# Fitting a nanobody to a Streptomyces STAS domain

How does a binder cover a patch of leucines and valines when charged side chains lie right beside it? Burying hydrocarbon is generally favorable, but taking water away from a charge is costly. That was the problem posed by a largely helical site on our target, a STAS domain-containing protein from Streptomyces.

The target sequence: MDAIKPAVMHITGRITPADVPRLCEELRHLLRDDGTGGGAPCEVFCDVGGLAQVNLAAVDALARLHLTARRHGSRLRLRNAGPDLLTLLDLVGLPELADAA

The starting nanobody: EVQLVESGGGVVQPGRSLRLSCAASGFTLSSYNMHWVRQAPGKGLEWIGNIESDGSTNYNPSLKSLVTISRDDSTNTLYLQMNSLRAEDTAIYYCARVRGRNEWGLYWGKGTLVTVSS

Backbone model:
Amino acid sequence: MDAIKPAVMHITGRITPADVPRLCEELRHLLRDDGTGGGAPCEVFCDVGGLAQVNLAAVDALARLHLTARRHGSRLRLRNAGPDLLTLLDLVGLPELADAA
Amino acid sequence: EVQLVESGGGVVQPGRSLRLSCAASGFTLSSYNMHWVRQAPGKGLEWIGNIESDGSTNYNPSLKSLVTISRDDSTNTLYLQMNSLRAEDTAIYYCARVRGRNEWGLYWGKGTLVTVSS
């Protein structure tokens, strides 16, 4: 039995509103039991180091990904978020995404 | 349902003032922290400021001398007053409610375009 590995998804490039449903579906696939016997992960990491710019669609995508993870009993954690993104998330009232909590 | 509709944008000359409106429906503005944000072409999203439920305002320090956020509770309308407009203020302006009662989610309108051009 291999150890359960944390799930990681990546957000890269410029996010448009059309990308948001695709990203949410990608997360839902990561949260499904894929038959490895490990079950759904308790944490999912979202690597945003490849994000070309922080726009409204990217913030919306992150908020909806957070909600999706919570509905599946998981926590979304950001990786490689720049200070501008973290500050914006906190300032617009999404501090849970800005913190490790 | 929660809806936010921004208006008041348009083409204005540098140095002029402009007031943007955000009509809210489906909720009472004064019960929430409300935000103004903007995005210039090719740039990232920039926070302008907020107004809290108690009426307190906070502003992006780089903009605080140029903007004022206010709210009219009788019309459930949020305002952004912008003064001394510059070409760099050209952007799509959005009002936002970023937190519901027991849910996470960003609520914003389609935005209103402000173009500052001589």

Residues are numbered sequentially along each chain, not by an antibody scheme. All structures and outcomes here were computed, and reflect predicted interface quality with no experiment behind them.

In the starting model, the binder's framework residues Q39, L45, Y94 and W108 gathered around the target stretch from Q53 to L56, while binder W47 met target L91. The binder's CDR1 and CDR3 loops supplied further contacts. Each candidate carried one mutation and was compared with the parent sequence, meaning the best design up to that point.

## 1. V98N

We begin in CDR3 with V98N, which was inferior by the score. The valine had rested against target V92 and L94, whereas the asparagine candidate could not be placed reliably. A polar amide probably made a poor neighbor for those hydrocarbon side chains, and valine stayed.

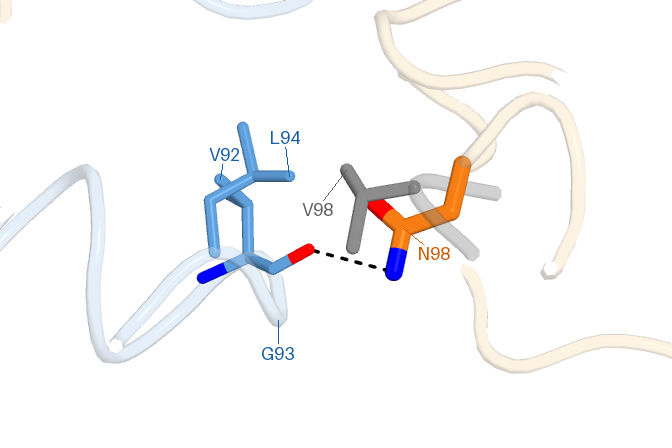
V98N beside target V92, G93 and L94, with the old side chain gray, the new one orange and target residues blue. Throughout, dashed lines are the polar contacts of just the one model drawn; only those that persist from model to model count as bonds in the text.

## 2. W104L

Further along CDR3, W104L was expected to help, and it entered the parent sequence. Tryptophan had lain against target H66; leucine met target L67 instead, and binder L106 gained a backbone hydrogen bond to target D60. The smaller side chain may have let the loop settle more comfortably against the helix.

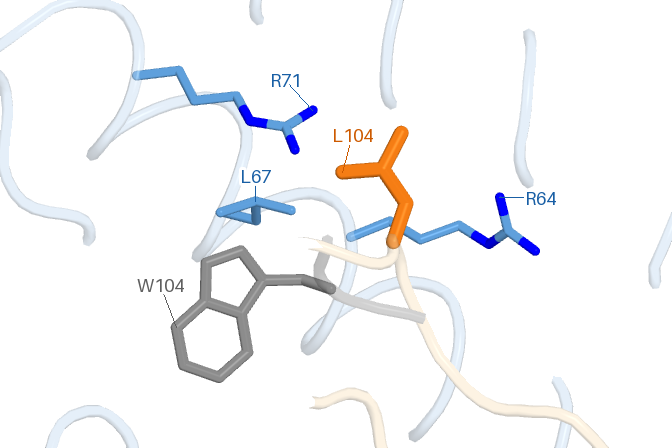
W104L with target R64, L67 and R71, the old binder laid onto the new pose.

## 3. L106R

L106R, also in CDR3, was far inferior by the score. Leucine had contacted target V59 and D60, but with arginine no dependable binding arrangement emerged. You might imagine arginine pairing with that aspartate, yet the position apparently needed a nonpolar side chain. The parent sequence kept leucine.

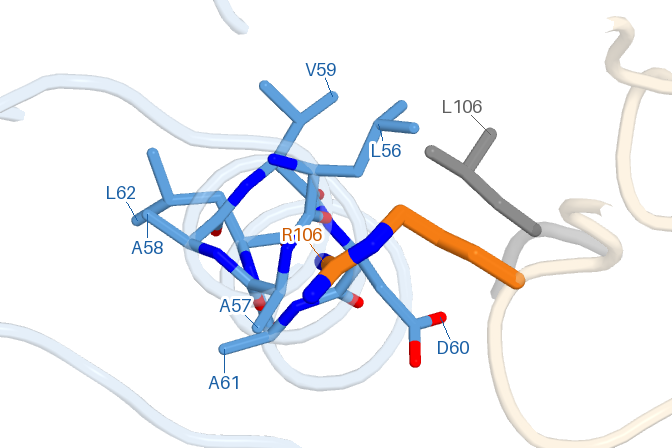
L106R with target L56 through L62, the variant laid onto the earlier design's pose.

## 4. R99W

The CDR3 mutation R99W was expected to hurt and was set aside. Arginine, though paired with target E96 in the starting model, had no consistent partner in this parent sequence. Tryptophan reached target A63, G93 and L94, and binder K43 gained a backbone hydrogen bond to target Q53. However, binder Q39 lost its hydrogen bonds to target Q53 and V54, and binder L45 lost its packing against V54. The framework losses plausibly outweighed the gains.

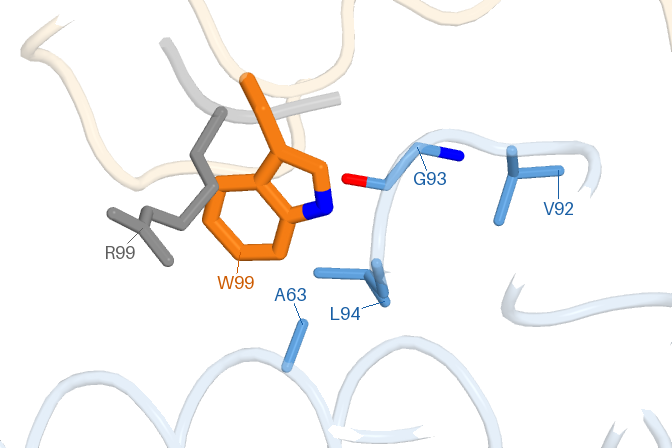
R99W with target A63, V92, G93 and L94, the old binder superimposed on the new pose.

## 5. G105Y

By the score, G105Y was far inferior, so glycine remained. This CDR3 residue had only grazed target D60, A63 and R64, and the tyrosine candidate had no trustworthy placement. There may have been too little room for a ring, or the loop may have needed glycine's backbone freedom.

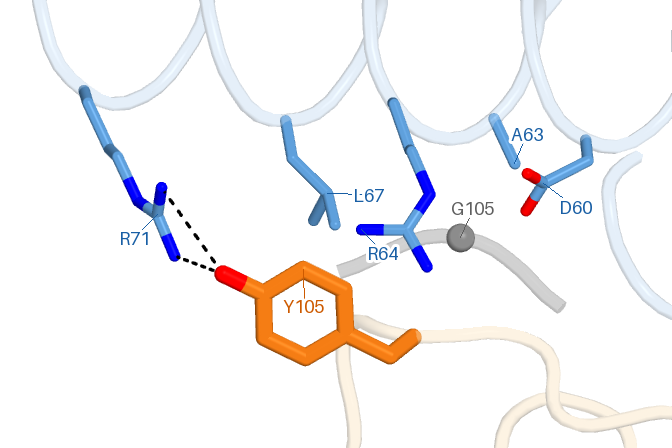
G105Y with target D60, A63, R64, L67 and R71.

## 6. H35M

In CDR1, H35M was superior by the score and was carried forward. Both residues touched target V92, but flexible, nonpolar methionine presumably suited it better. Meanwhile binder R99 gained hydrogen bonds to the backbone of target V92 and G93, plus contact with L94, although binder L45 lost its packing against target V54.

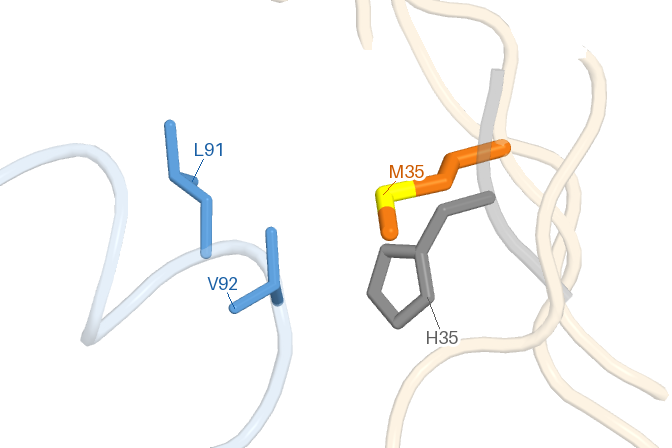
H35M beside target L91 and V92.

## 7. L106I

L106I was expected to help, and this candidate became the parent sequence. Where leucine had faced target V59 and D60, isoleucine leaned on target V92. Binder W108 picked up contact with V59 and a hydrogen bond to D60, while leaving target A57. Binder V37 also lost contact with target L56, and binder Q39 its hydrogen bond to target V54. Moving the side chain's branch nearer the backbone seems to have redistributed the packing favorably.

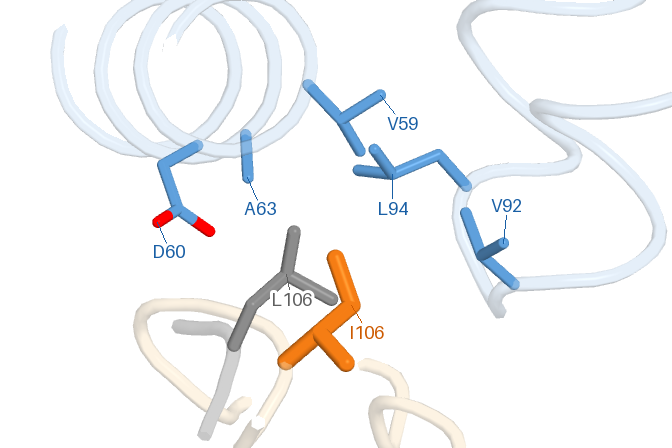
L106I among target V59, D60, A63, V92 and L94.

## 8. S53A

Over in CDR2, S53A left the score essentially unchanged and was not retained. Neither serine nor alanine engaged the target consistently, which probably explains why the hydroxyl mattered so little. Binder L104 lost a contact with target R64 at no evident cost.

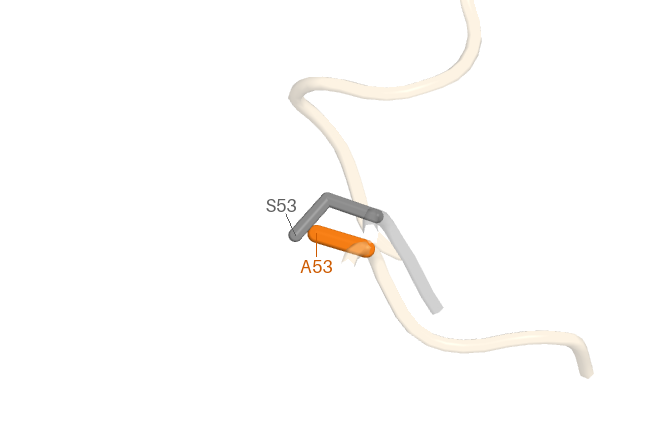
S53A, with no target residue near enough to be drawn.

## 9. V98P

V98P scored about level with the parent sequence, which kept its valine. Proline preserved the contact with target V92, although binder L104 again lost touch with target R64. Taken with the asparagine result, this suggested that a compact nonpolar residue mattered more here than its exact shape.

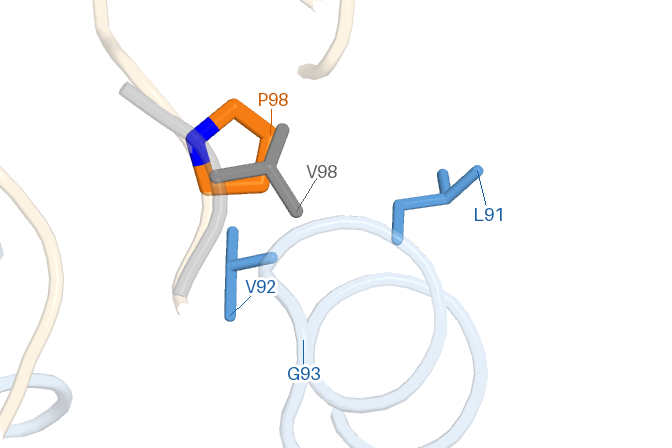
V98P beside target L91, V92 and G93.

## 10. I106V

I106V proved superior by the score and joined the parent sequence. Valine, one carbon smaller, held the same contact with target V92, while binder R101 lost a salt bridge to target E96. Those contacts did not explain the improvement, though a smaller branched side chain may have fitted more easily.

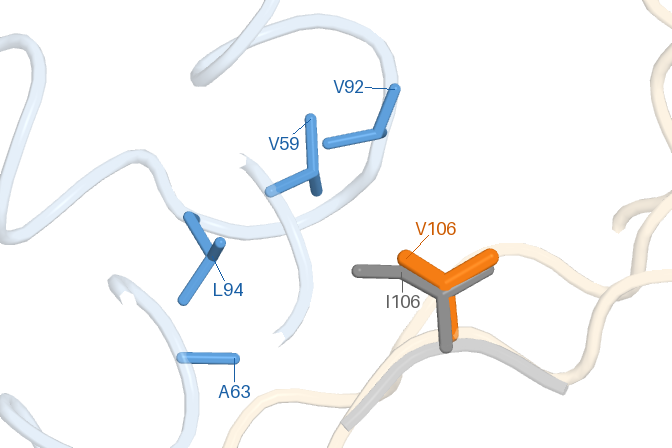
I106V among target V59, A63, V92 and L94.

## 11. M35F

Back in CDR1, M35F was expected to hurt badly. Methionine had sat against target V92, and phenylalanine left the complex without a convincing model. Hydrophobicity alone was apparently insufficient, perhaps because a rigid ring could not adapt as methionine did. Methionine stayed.

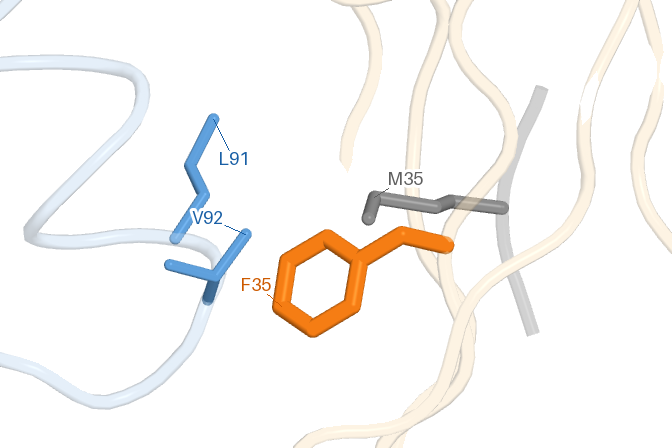
M35F beside target L91 and V92.

## 12. L104Y

The L104Y candidate was far inferior by the score and was dropped. Tyrosine kept leucine's contact with target L67 and added both packing and a hydrogen bond with target R64, so the contacts offered no clear cause. As with the original tryptophan, an aromatic ring may have been too bulky here.

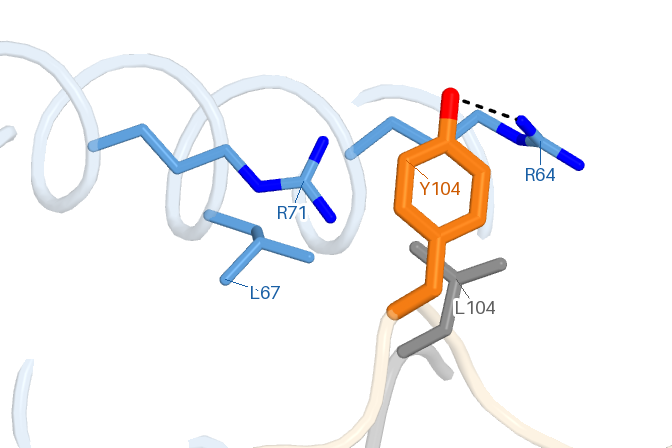
L104Y with target R64, L67 and R71.

## 13. R99K

R99K was expected to hurt severely, and arginine remained. Despite lying near the like charge of target R70, arginine had formed a main-chain hydrogen bond with target V92, bonded to the backbone of G93, and rested against G93 and L94. The lysine candidate found no reliable position. Since both residues are positive, arginine's reach and flat, hydrogen-bonding guanidinium group probably counted for more than its charge.

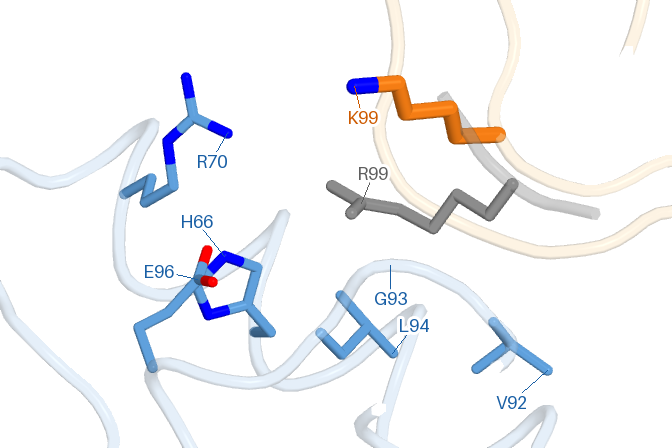
R99K with target H66, R70, V92, G93, L94 and E96.

## 14. G105L

G105L scored as far inferior and was not kept. Glycine had just brushed target A63, while leucine lay against target R64. Binder M35 gained contact with target L91, but binder W108 lost its hydrogen bond to target D60. The added bulk may have nudged CDR3 out of its preferred seat.

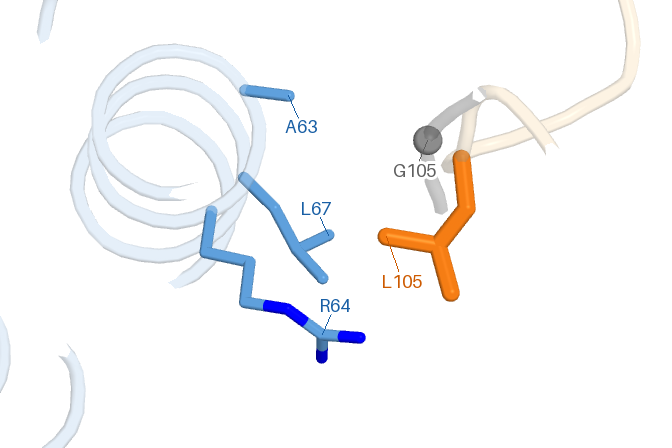
G105L beside target A63, R64 and L67.

## 15. M35H

Restoring the starting residue through M35H was expected to hurt greatly. Methionine's contact with target V92 gave way to an uncertain placement of the whole binder. This agreed with the earlier comparison of the two residues, again suggesting that a pliable nonpolar chain suited the spot better than a ring. The parent sequence stood.

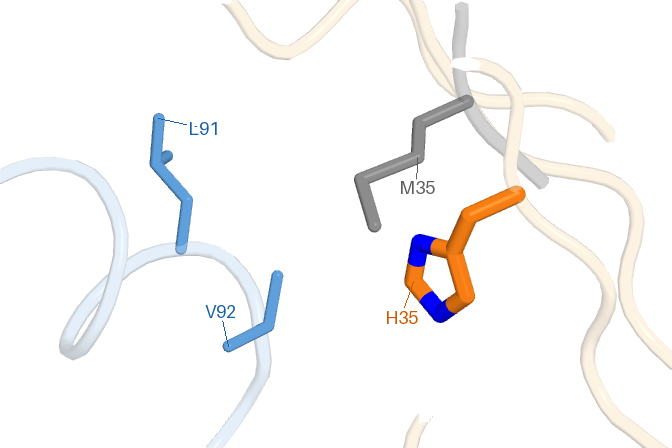
M35H beside target L91 and V92.

## 16. L104K

With L104K, the candidate was far inferior by the score, and leucine stayed. Lysine still touched target L67, but brought its positive charge close to target R71. Repulsion was a plausible cause, and the return of the salt bridge between binder R101 and target E96 did not compensate.

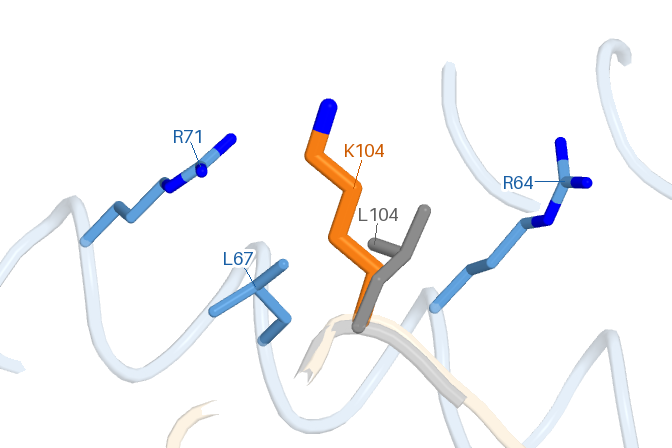
L104K with target R64, L67 and R71.

## 17. G105R

G105R was expected to hurt a great deal and was not adopted. In place of glycine's light touch on target A63, arginine sat near the like charge of target R64, and binder W108 lost its hydrogen bond to target D60. Repulsion may have contributed, but uncharged tyrosine and leucine also fared badly, pointing to crowding or lost flexibility as the shared cause.

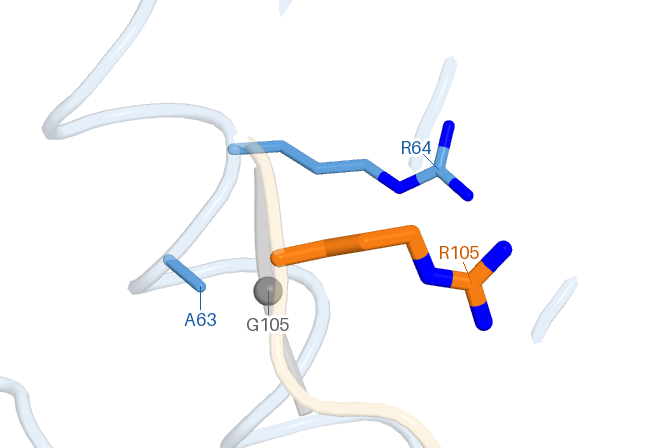
G105R beside target A63 and R64.

## What this target wants from a binder

The best design overall was candidate 10, which differed from the start by H35M, W104L and L106V. It was far superior to the start by the score, and its interface was predicted with confidence.

Its sequence: EVQLVESGGGVVQPGRSLRLSCAASGFTLSSYNMMWVRQAPGKGLEWIGNIESDGSTNYNPSLKSLVTISRDDSTNTLYLQMNSLRAEDTAIYYCARVRGRNELGVYWGKGTLVTVSS

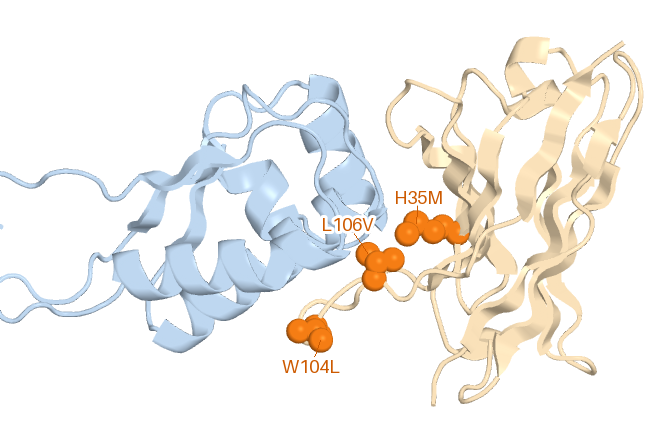
The whole final complex, with the target pale blue, the binder pale orange and the side chains that differ from the start as orange spheres.

The predictions favored an interface shared between framework and loops. Binder Q39 hydrogen-bonded to target Q53 and V54, while binder L45 paired backbones with V54 and contacted N55, L56 and L88. Among the binder's aromatics, W47 covered target L91, Y94 met target L56, and W108 lay against target L56 and V59 while bonding to D60. These framework positions were never varied, so their importance rested on modelled contacts alone.

Around target V92, the predictions favored modest nonpolar side chains on the binder: methionine at 35, valine or proline at 98, and valine at 106. They also preferred arginine at 99 for the target backbone at V92 and G93, leucine at 104 against target L67, and glycine at 105, where CDR3 passed close to the helix.

They disfavored aromatic rings at binder positions 35, 99 and 104, lysine at 99, a polar amide at 98, every side chain tried at 105, and positive charge from 104 through 106. Extra contacts from a larger residue were no guarantee of a better predicted interface: along this helix, the models favored compact, uncharged residues.